User: What is the target, and what is its site like?

Model: It is a DUF2750 domain-containing protein from Gammaproteobacteria, possibly a single domain of it. The site spans strands, loops and helices, mixing hydrophobic and charged side chains.

User: Here is the target: MTFDNTTFFRETSQSRYDLFVAHIKNGGTCYALADAEGCLNVSIGSERVLPVWPSEEMANEWAKTEHEGFSALDVSNESFTDIWLPGMANDGVSVGVAPNMAGEGIVVQASELLQDIQG

And the starting 90-residue minibinder: GDEEEDDDDSGRKRRVVNLIDAEVDDDESRKDAIREVARRVAELYEAASSEEAFKEAFKRYYPSLSGTDFFSGYLLRLYEKARKKFKARQ

Modelled complex:
């Protein structure tokens, strides 16, 4: 069944993480935010974080709060697991997994997220 | 008992953070490095005969940046943009 955006954002950060992992394991497309120059990366202390969502609408809604100018960039399941997560692990970029509209979300190392997806 | 550890996988570190208060990295000095890498990715795209050849060339190139101070977000967007151009040719 298609997961409604409002219900998804009301889930806990752990639940959204688990739902995101399941979505990718089932071959789903995920979404980062991008502008003309690249993807949105944010810094939290010394940690660089790239947020992702399991639907285009979720990413776009999140961007409207404080990141106007960014819009959803679709990332196929294969690109995400074969290119993105390994590359982010090489660069030490963590993944912000489906943060809610208040901006809260689980942050994990890219290699750890890949393990969860492939396990 | 005031430590609530979930039974998670060994070596995994998870935390909930607030990403709205995070700062976007927009350092002008990094833009020159990003433009150089973008030129190289464009060269890989132009040299590749297929999407699969481009993917394999990019997979060989990306590790060569290991240990550099580079934001993968810019590189990954360029990869997806180029990959989609192959798809549009079909």
């Amino acid at each position: 069944m298609t997961f409604d955006n409002t219900t998804f954002f009301r889930e806990t950060s752990q639940s959204r993480y688990d739902l995101f992992v399941a979505h990718i394991k089932n071959g789903g497309t995920c979404y980062a935010l991008a502008d003309a120059e690249g993807c949105l990366n944010v810094s939290i202390g010394s940690e660089r974080v790239l947020p992702v969502w399991p639907s285009e609408e979720m990413a776009n809604e999140w961007a409207k709060t404080e990141h106007e100018g960014f819009s959803a960039l679709d990332v196929s399941n294969e690109s995400f697991t074969d290119i993105w997560l390994p590359g982010m692990a090489n660069d030490g970029v963590s993944v912000g997994v489906a943060p809610n509209m208040a901006g809260e979300g689980i942050v994990v190392q890219a290699s750890e997220l890949l393990q969860d997806i492939q396990g | 008992g005031d430590e609530e550890e979930d039974d998670d996988d060994s070596g995994r570190k998870r935390r909930v953070v607030n990403l709205i208060d995070a700062e976007v990295d927009d350092d002008e000095s990094r833009k020159d490095a990003i433009r150089e890498v973008a030129r190289r990715v464009a060269e890989l795209y132009e040299a590749a005969s297929s999407e699969e050849a481009f993917k394999e060339a990019f997979k060989r190139y990306y590790p060569s940046l290991s240990g550099t101070d580079f934001f993968s977000g810019y590189l990954l967007r360029l990869y997806e943009k180029a990959r989609k151009k192959f798809k549009a040719r079909q």

Model: Every structure here, and every verdict on binding, is computed rather than measured. Each candidate adds substitutions to the incumbent, the best binder so far.

User: Where does R15K, L19A, G73S stand relative to the starting binder?

Model: Behind it in predicted binding. The substitutions shorten a basic strand residue, trim a loop leucine and add a hydroxyl in helix 4. Neither binder docks convincingly, so contacts cannot explain the drop.

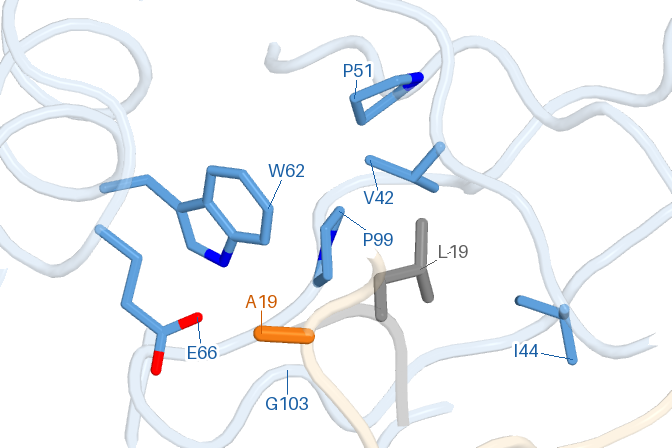
L19A near target Val42, Pro51 and Trp62, with the old side chain gray, the new one orange and target residues blue. Only one of the repeated predictions is pictured each time, with dashes for its possible hydrogen bonds; the discussion ignores those that don't recur across predictions.

User: Would S72R with E80R count as affinity-maturing?

Model: No, predicted affinity erodes. Both add positive charge to the binder's helix 4, but its placement remains uncertain, leaving the cause unclear.

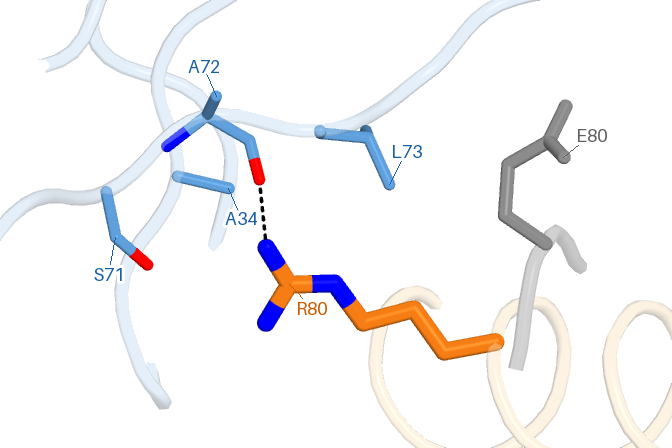
E80R near target Ala34 and Leu73, with the old binder laid onto the new pose.

User: I'm deciding whether to order D69G with R77L. Does it bind better or worse?

Model: Far better, by prediction, and it becomes the incumbent. A credible pose emerges, with helix 4's Leu77 against target Gly38 and Leu73, and loop residue Gly69 grazing target Arg48 and Asp91. Leucine plausibly suits that nonpolar patch, while removing aspartate may ease repulsion from target Asp91.

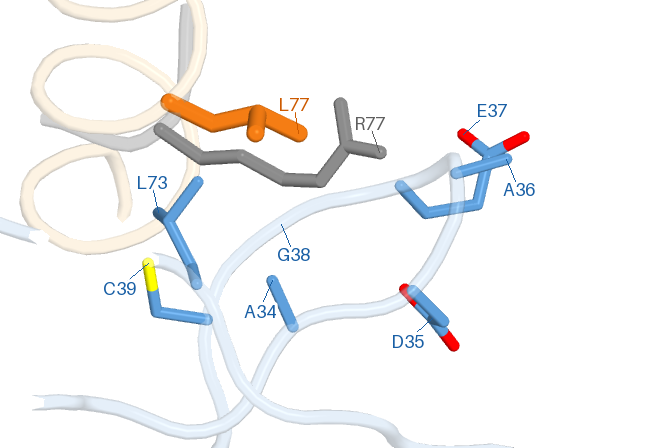
R77L beside target Gly38 and Leu73.

User: Is binding better after E23D, F70I and E80N?

Model: No, it is predicted to be far worse, with no reliable pose. Binder Glu80 had rested against target Leu73 and Trp84, hydrogen-bonding to target Ser79 and Trp84. Binder Phe70 only brushed the target and Glu23 made no lasting contact, so I suspect the shorter, uncharged Asn80.

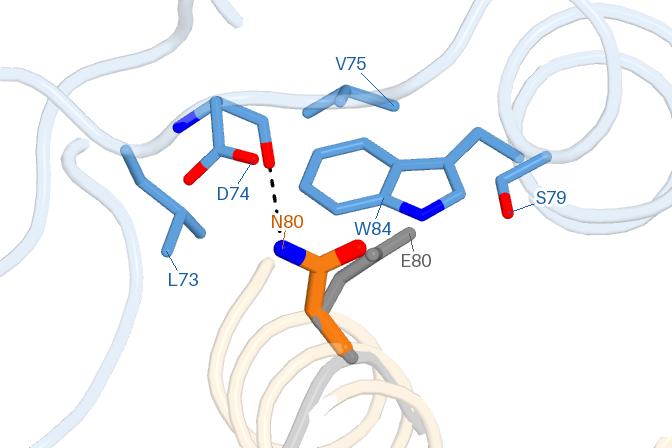
E80N beside target Leu73, Ser79 and Trp84.

User: Is I20R, D27L, Y74H worth pursuing?

Model: Yes, it is predicted to bind better and becomes the incumbent. Where loop residue Ile20 had no stable contact, Arg20 hydrogen-bonds to target Thr65 and the backbone of target Trp62 and Met101, and forms a salt bridge with target Glu66. Binder His74 trades tyrosine's packing against target Glu37 for a bond to its backbone, while Leu27 skims that residue. Arginine's reach and charge probably matter most, though nothing isolates it.

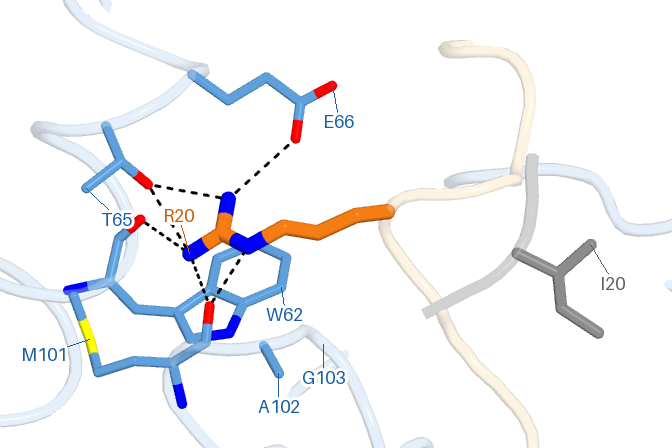
I20R near target Trp62, Glu66 and Met101, with the old binder laid onto the new pose.

User: Where does Y62F, S66R, E80D stand against the incumbent?

Model: Behind it in predicted binding. In helix 3, Phe62 and Arg66 give up the hydroxyls that bonded to target Asp91. Binder Asp80 seems too short to keep glutamate's bonds to target Ser79 and Trp84.

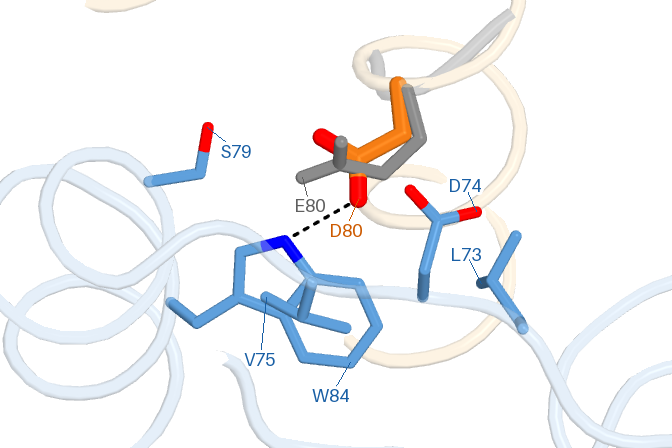
E80D beside target Ser79 and Trp84.

User: Do N18D, K55R and E80L mature affinity?

Model: No, predicted affinity erodes sharply. Binder Leu80 keeps the packing against target Leu73 and Trp84, but its side chain cannot hydrogen-bond. Binder Asp18 loses asparagine's bond to target Ala102's backbone, and Arg55 pairs with target Asp82 but no longer Glu78. Any of these losses could contribute.

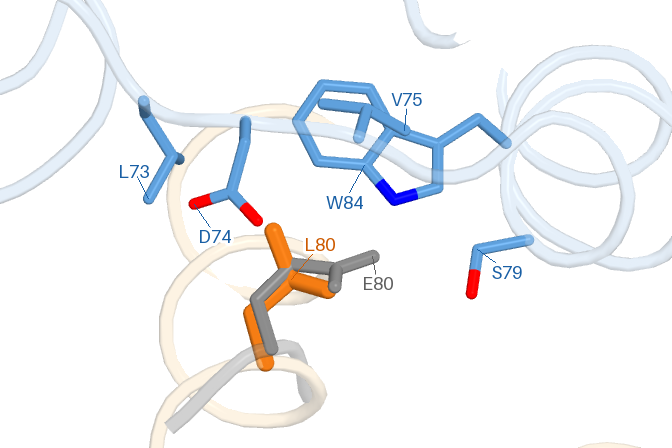
E80L beside target Leu73 and Trp84.

User: If I order R20E, E80D, K81E, should I expect better or worse binding?

Model: Far worse, with no dependable pose predicted. Binder Glu20 replaces a salt-bridge partner of target Glu66 with a like charge, probably repelling it. Position 80 is shortened too, while binder Lys81 had only grazed target Ala36.

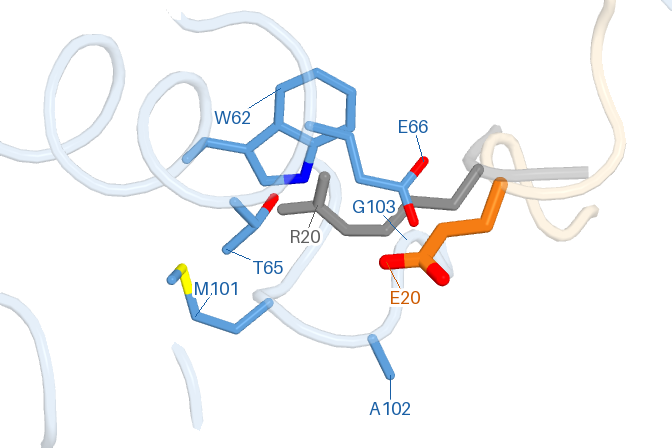
R20E near target Trp62 and Glu66.

User: Is binding better after R20W with Y79D?

Model: No, the prediction is far worse, and docking becomes uncertain. Tryptophan cannot reproduce binder Arg20's charged network, and aspartate replaces a ring that lay against target Ile83, a poor neighbor for a charge. Either could be responsible.

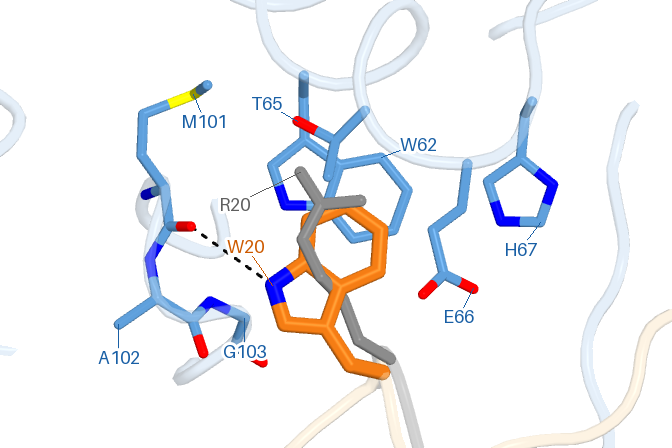
R20W near target Trp62, Glu66 and Met101.

User: Is A22V, F71W, E80A worth pursuing?

Model: No, it is predicted to bind worse. Strand residue Val22 meets target Val42 and Ile44, as alanine did, and binder Trp71 newly reaches target Gly87 and Asp91. However, binder Ala80 retains only target Leu73, and binder Tyr62 loses target Asp91. Those losses may outweigh the added packing.

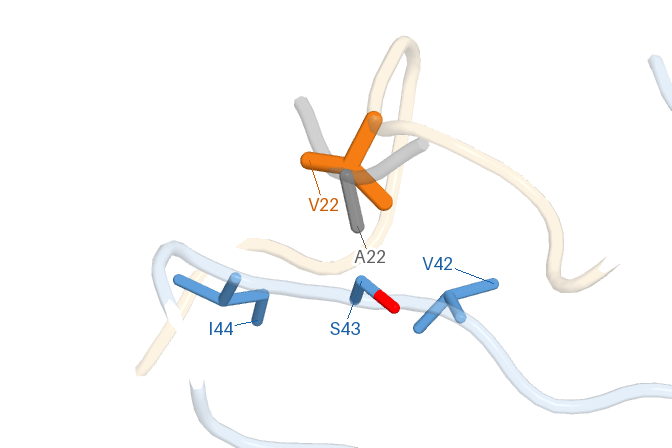
A22V beside target Val42 and Ile44.

User: How does R20I with G69Q compare with the incumbent?

Model: Its predicted binding falls behind. Binder Ile20 touches target Glu66 and Gly103 but lacks arginine's polar bonds, a likely cost. Binder Gln69 shifts its backbone hydrogen bond from target Arg48 to Asp91, which binder Tyr62 releases.

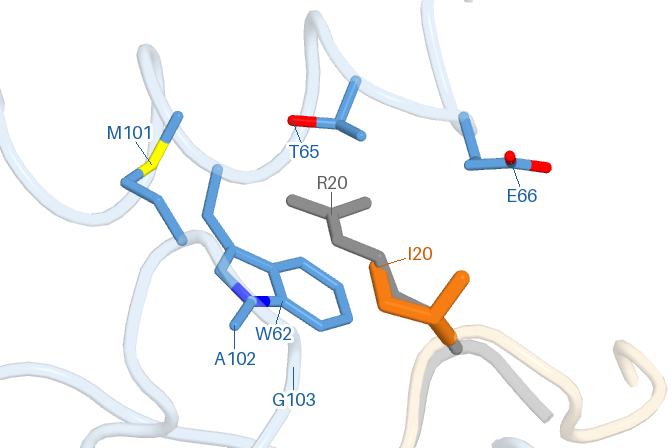
R20I beside target Glu66 and Gly103.

User: Would D25S, L76Y and R83H be affinity-maturing?

Model: No, predicted affinity drops steeply. Binder Ser25 loses the salt bridge to target Arg48, and His83 loses arginine's bond to target Ser79. Binder Tyr76 adds bonds to the backbone of target Trp84 and Met88, yet binder Tyr62 and Ser66 lose theirs to target Asp91. The larger ring may displace helix 3.

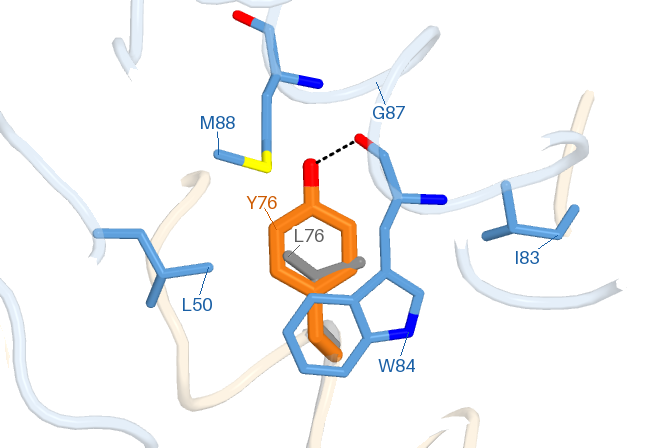
L76Y beside target Trp84, Gly87 and Met88.

User: Before I order D8G with Y62M, does it bind better or worse?

Model: Worse, by prediction. Binder position 8 makes no lasting contact either way. Binder Met62 lies against target Ile83 and Gly87 but lacks tyrosine's bond to target Asp91, which binder Ser66 also loses. That points to position 62.

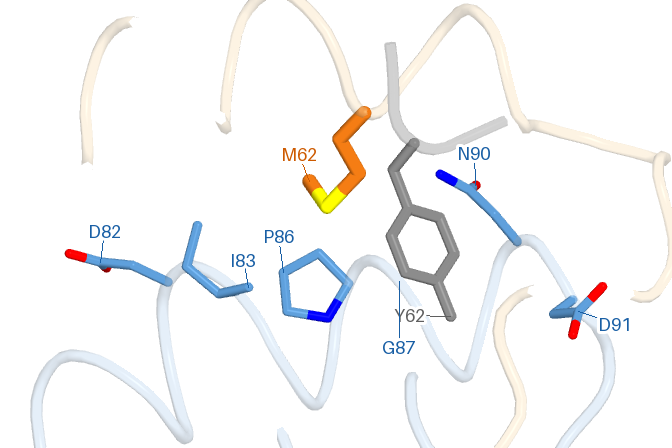
Y62M near target Ile83, Gly87 and Asp91.

User: Is binding better after E23D with L76M?

Model: It is predicted to be about the same, so the incumbent stays. Binder Asp23 keeps its pairing with target Ser43, which needs only backbone atoms. Binder Met76 stays against target Trp84, swapping target Met88 for Ile83 and Gly87, so a flexible hydrophobic substitute appears tolerable.

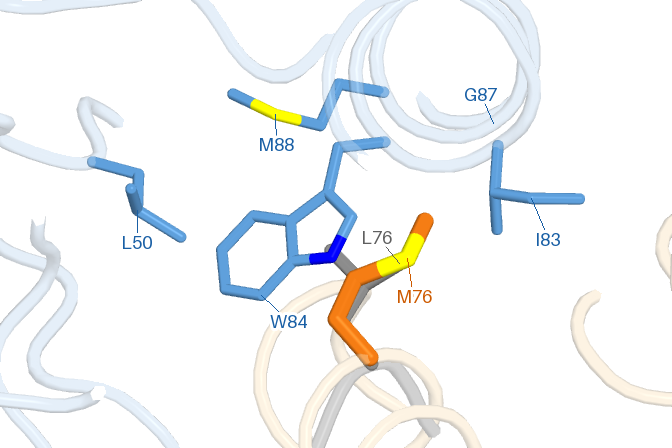
L76M beside target Ile83, Trp84 and Gly87.

User: Is P63K with L77A worth pursuing?

Model: No, predicted binding is worse. Binder Lys63 abandons proline's contact with target Asn90, and Ala77 keeps target Gly38 but falls short of Leu73. Helix 3 also loses its bonds to target Asp91, suggesting a looser fit for both helices.

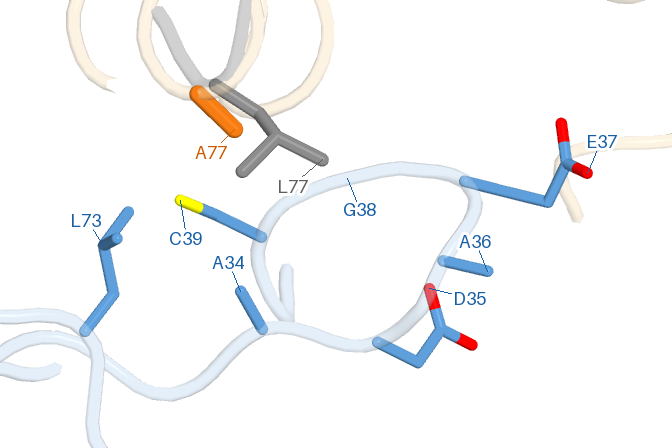
L77A near target Gly38 and Leu73.

User: Where does F71I with Y79W stand?

Model: Level with the incumbent in predicted binding, so it isn't kept. Binder position 71 stays uninvolved. Binder Trp79 preserves the aromatic contact with target Ile83 and adds a hydrogen bond to target Ser79, perhaps offset by bonds to target Arg48 lost elsewhere.

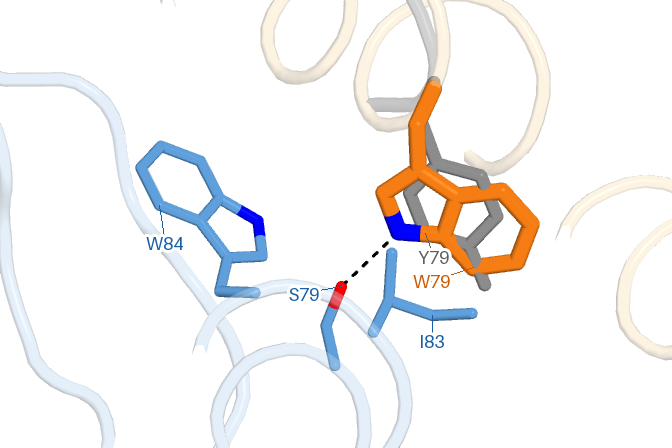
Y79W beside target Ser79 and Ile83.

User: Do K55Q and E80K mature affinity?

Model: No, predicted affinity erodes badly, and no trustworthy pose remains. Neutral Gln55 cannot keep binder Lys55's salt bridges to target Glu78 and Asp82. Binder Lys80's side chain cannot accept hydrogen bonds from target Ser79 and Trp84. Both changes plausibly hurt.

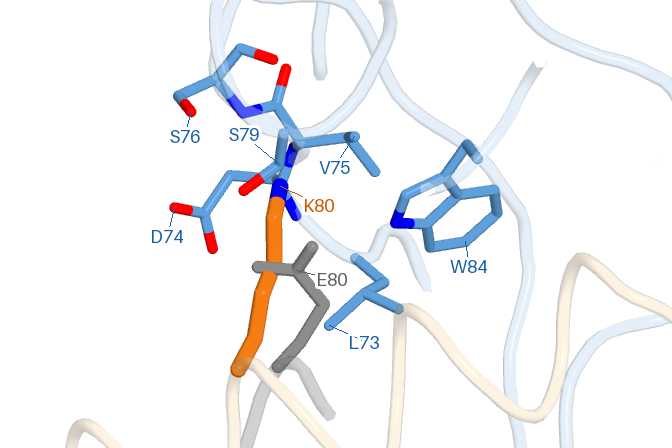
E80K near target Ser79 and Trp84, with the variant laid onto the earlier design's pose.

User: If I order A22G with T68N, is binding better or worse?

Model: Better, by prediction, making it the incumbent. Binder Gly22 only skims target Val42 and Ile44, where alanine sat snugly. Loop residue Asn68 brushes target Asp91, as threonine did, and now Arg48 too, while neighboring backbone bonds to target Arg48 disappear. The contacts don't explain the gain.

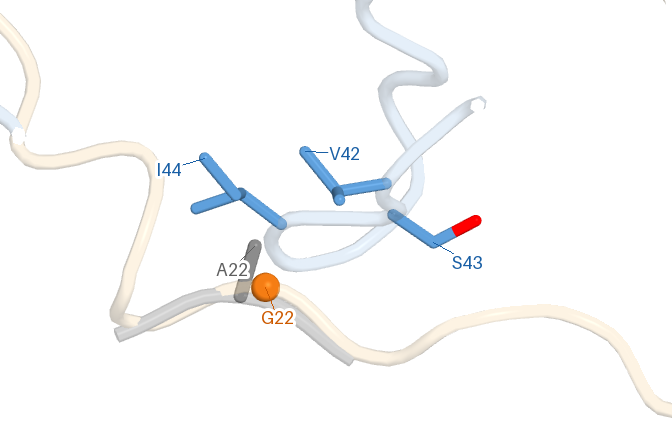
A22G beside target Val42, Ser43 and Ile44.

User: Is binding better after V17L, D25V and F70D?

Model: Yes, it is predicted to improve, and this candidate takes over. Binder Leu17 keeps valine's contacts with target Ile44, Gly105 and Val107. Binder Val25 gives up the salt bridge to target Arg48 but settles along target Asn41, Val42 and Ser43. Binder Asp70 takes up that bridge, where phenylalanine hardly made contact. The handover may help, though no substitution is isolated.

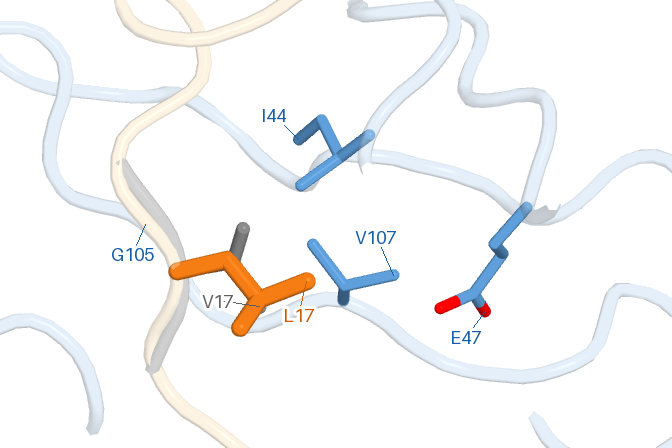
V17L beside target Ile44, Gly105 and Val107.

User: Which design is best overall?

Model: That last candidate, predicted to bind far better than the start, with a confidently modelled interface. It carries V17L, I20R, A22G, D25V, D27L, T68N, D69G, F70D, Y74H and R77L.

Its sequence is: GDEEEDDDDSGRKRRVLNLRDGEVVDLESRKDAIREVARRVAELYEAASSEEAFKEAFKRYYPSLSGNGDFSGHLLLLYEKARKKFKARQ

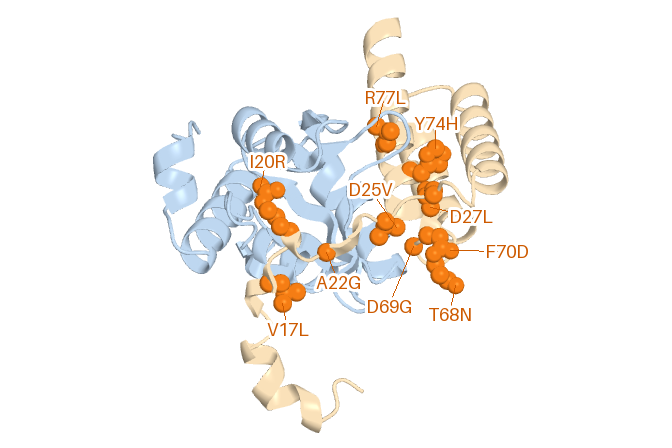
The final complex, target pale blue and binder pale orange, with side chains that differ from the start as orange spheres.

User: What does this target want from a binder?

Model: The predictions favor backbone pairing with target Asn41, Ser43, Gly103, Gly105 and Val107, supported by hydrophobic binder residues at 17, 19 and 25. They favor arginine at binder position 20 for target Glu66 and the nearby backbone, lysine at 55 for target Glu78 and Asp82, and hydroxyls at 62 and 66 for target Asp91.

Around the binder's helix 4, they favor glycine at 69, aspartate at 70 for target Arg48, leucine or methionine at 76, leucine at 77, an aromatic at 79, and glutamate at 80 for target Ser79 and Trp84.

They argue against replacing binder Arg20, Tyr62 or Glu80, shrinking Leu77, or putting tyrosine at 76. Every candidate doing so ranks lower, though each also carries other substitutions, so these remain inferences.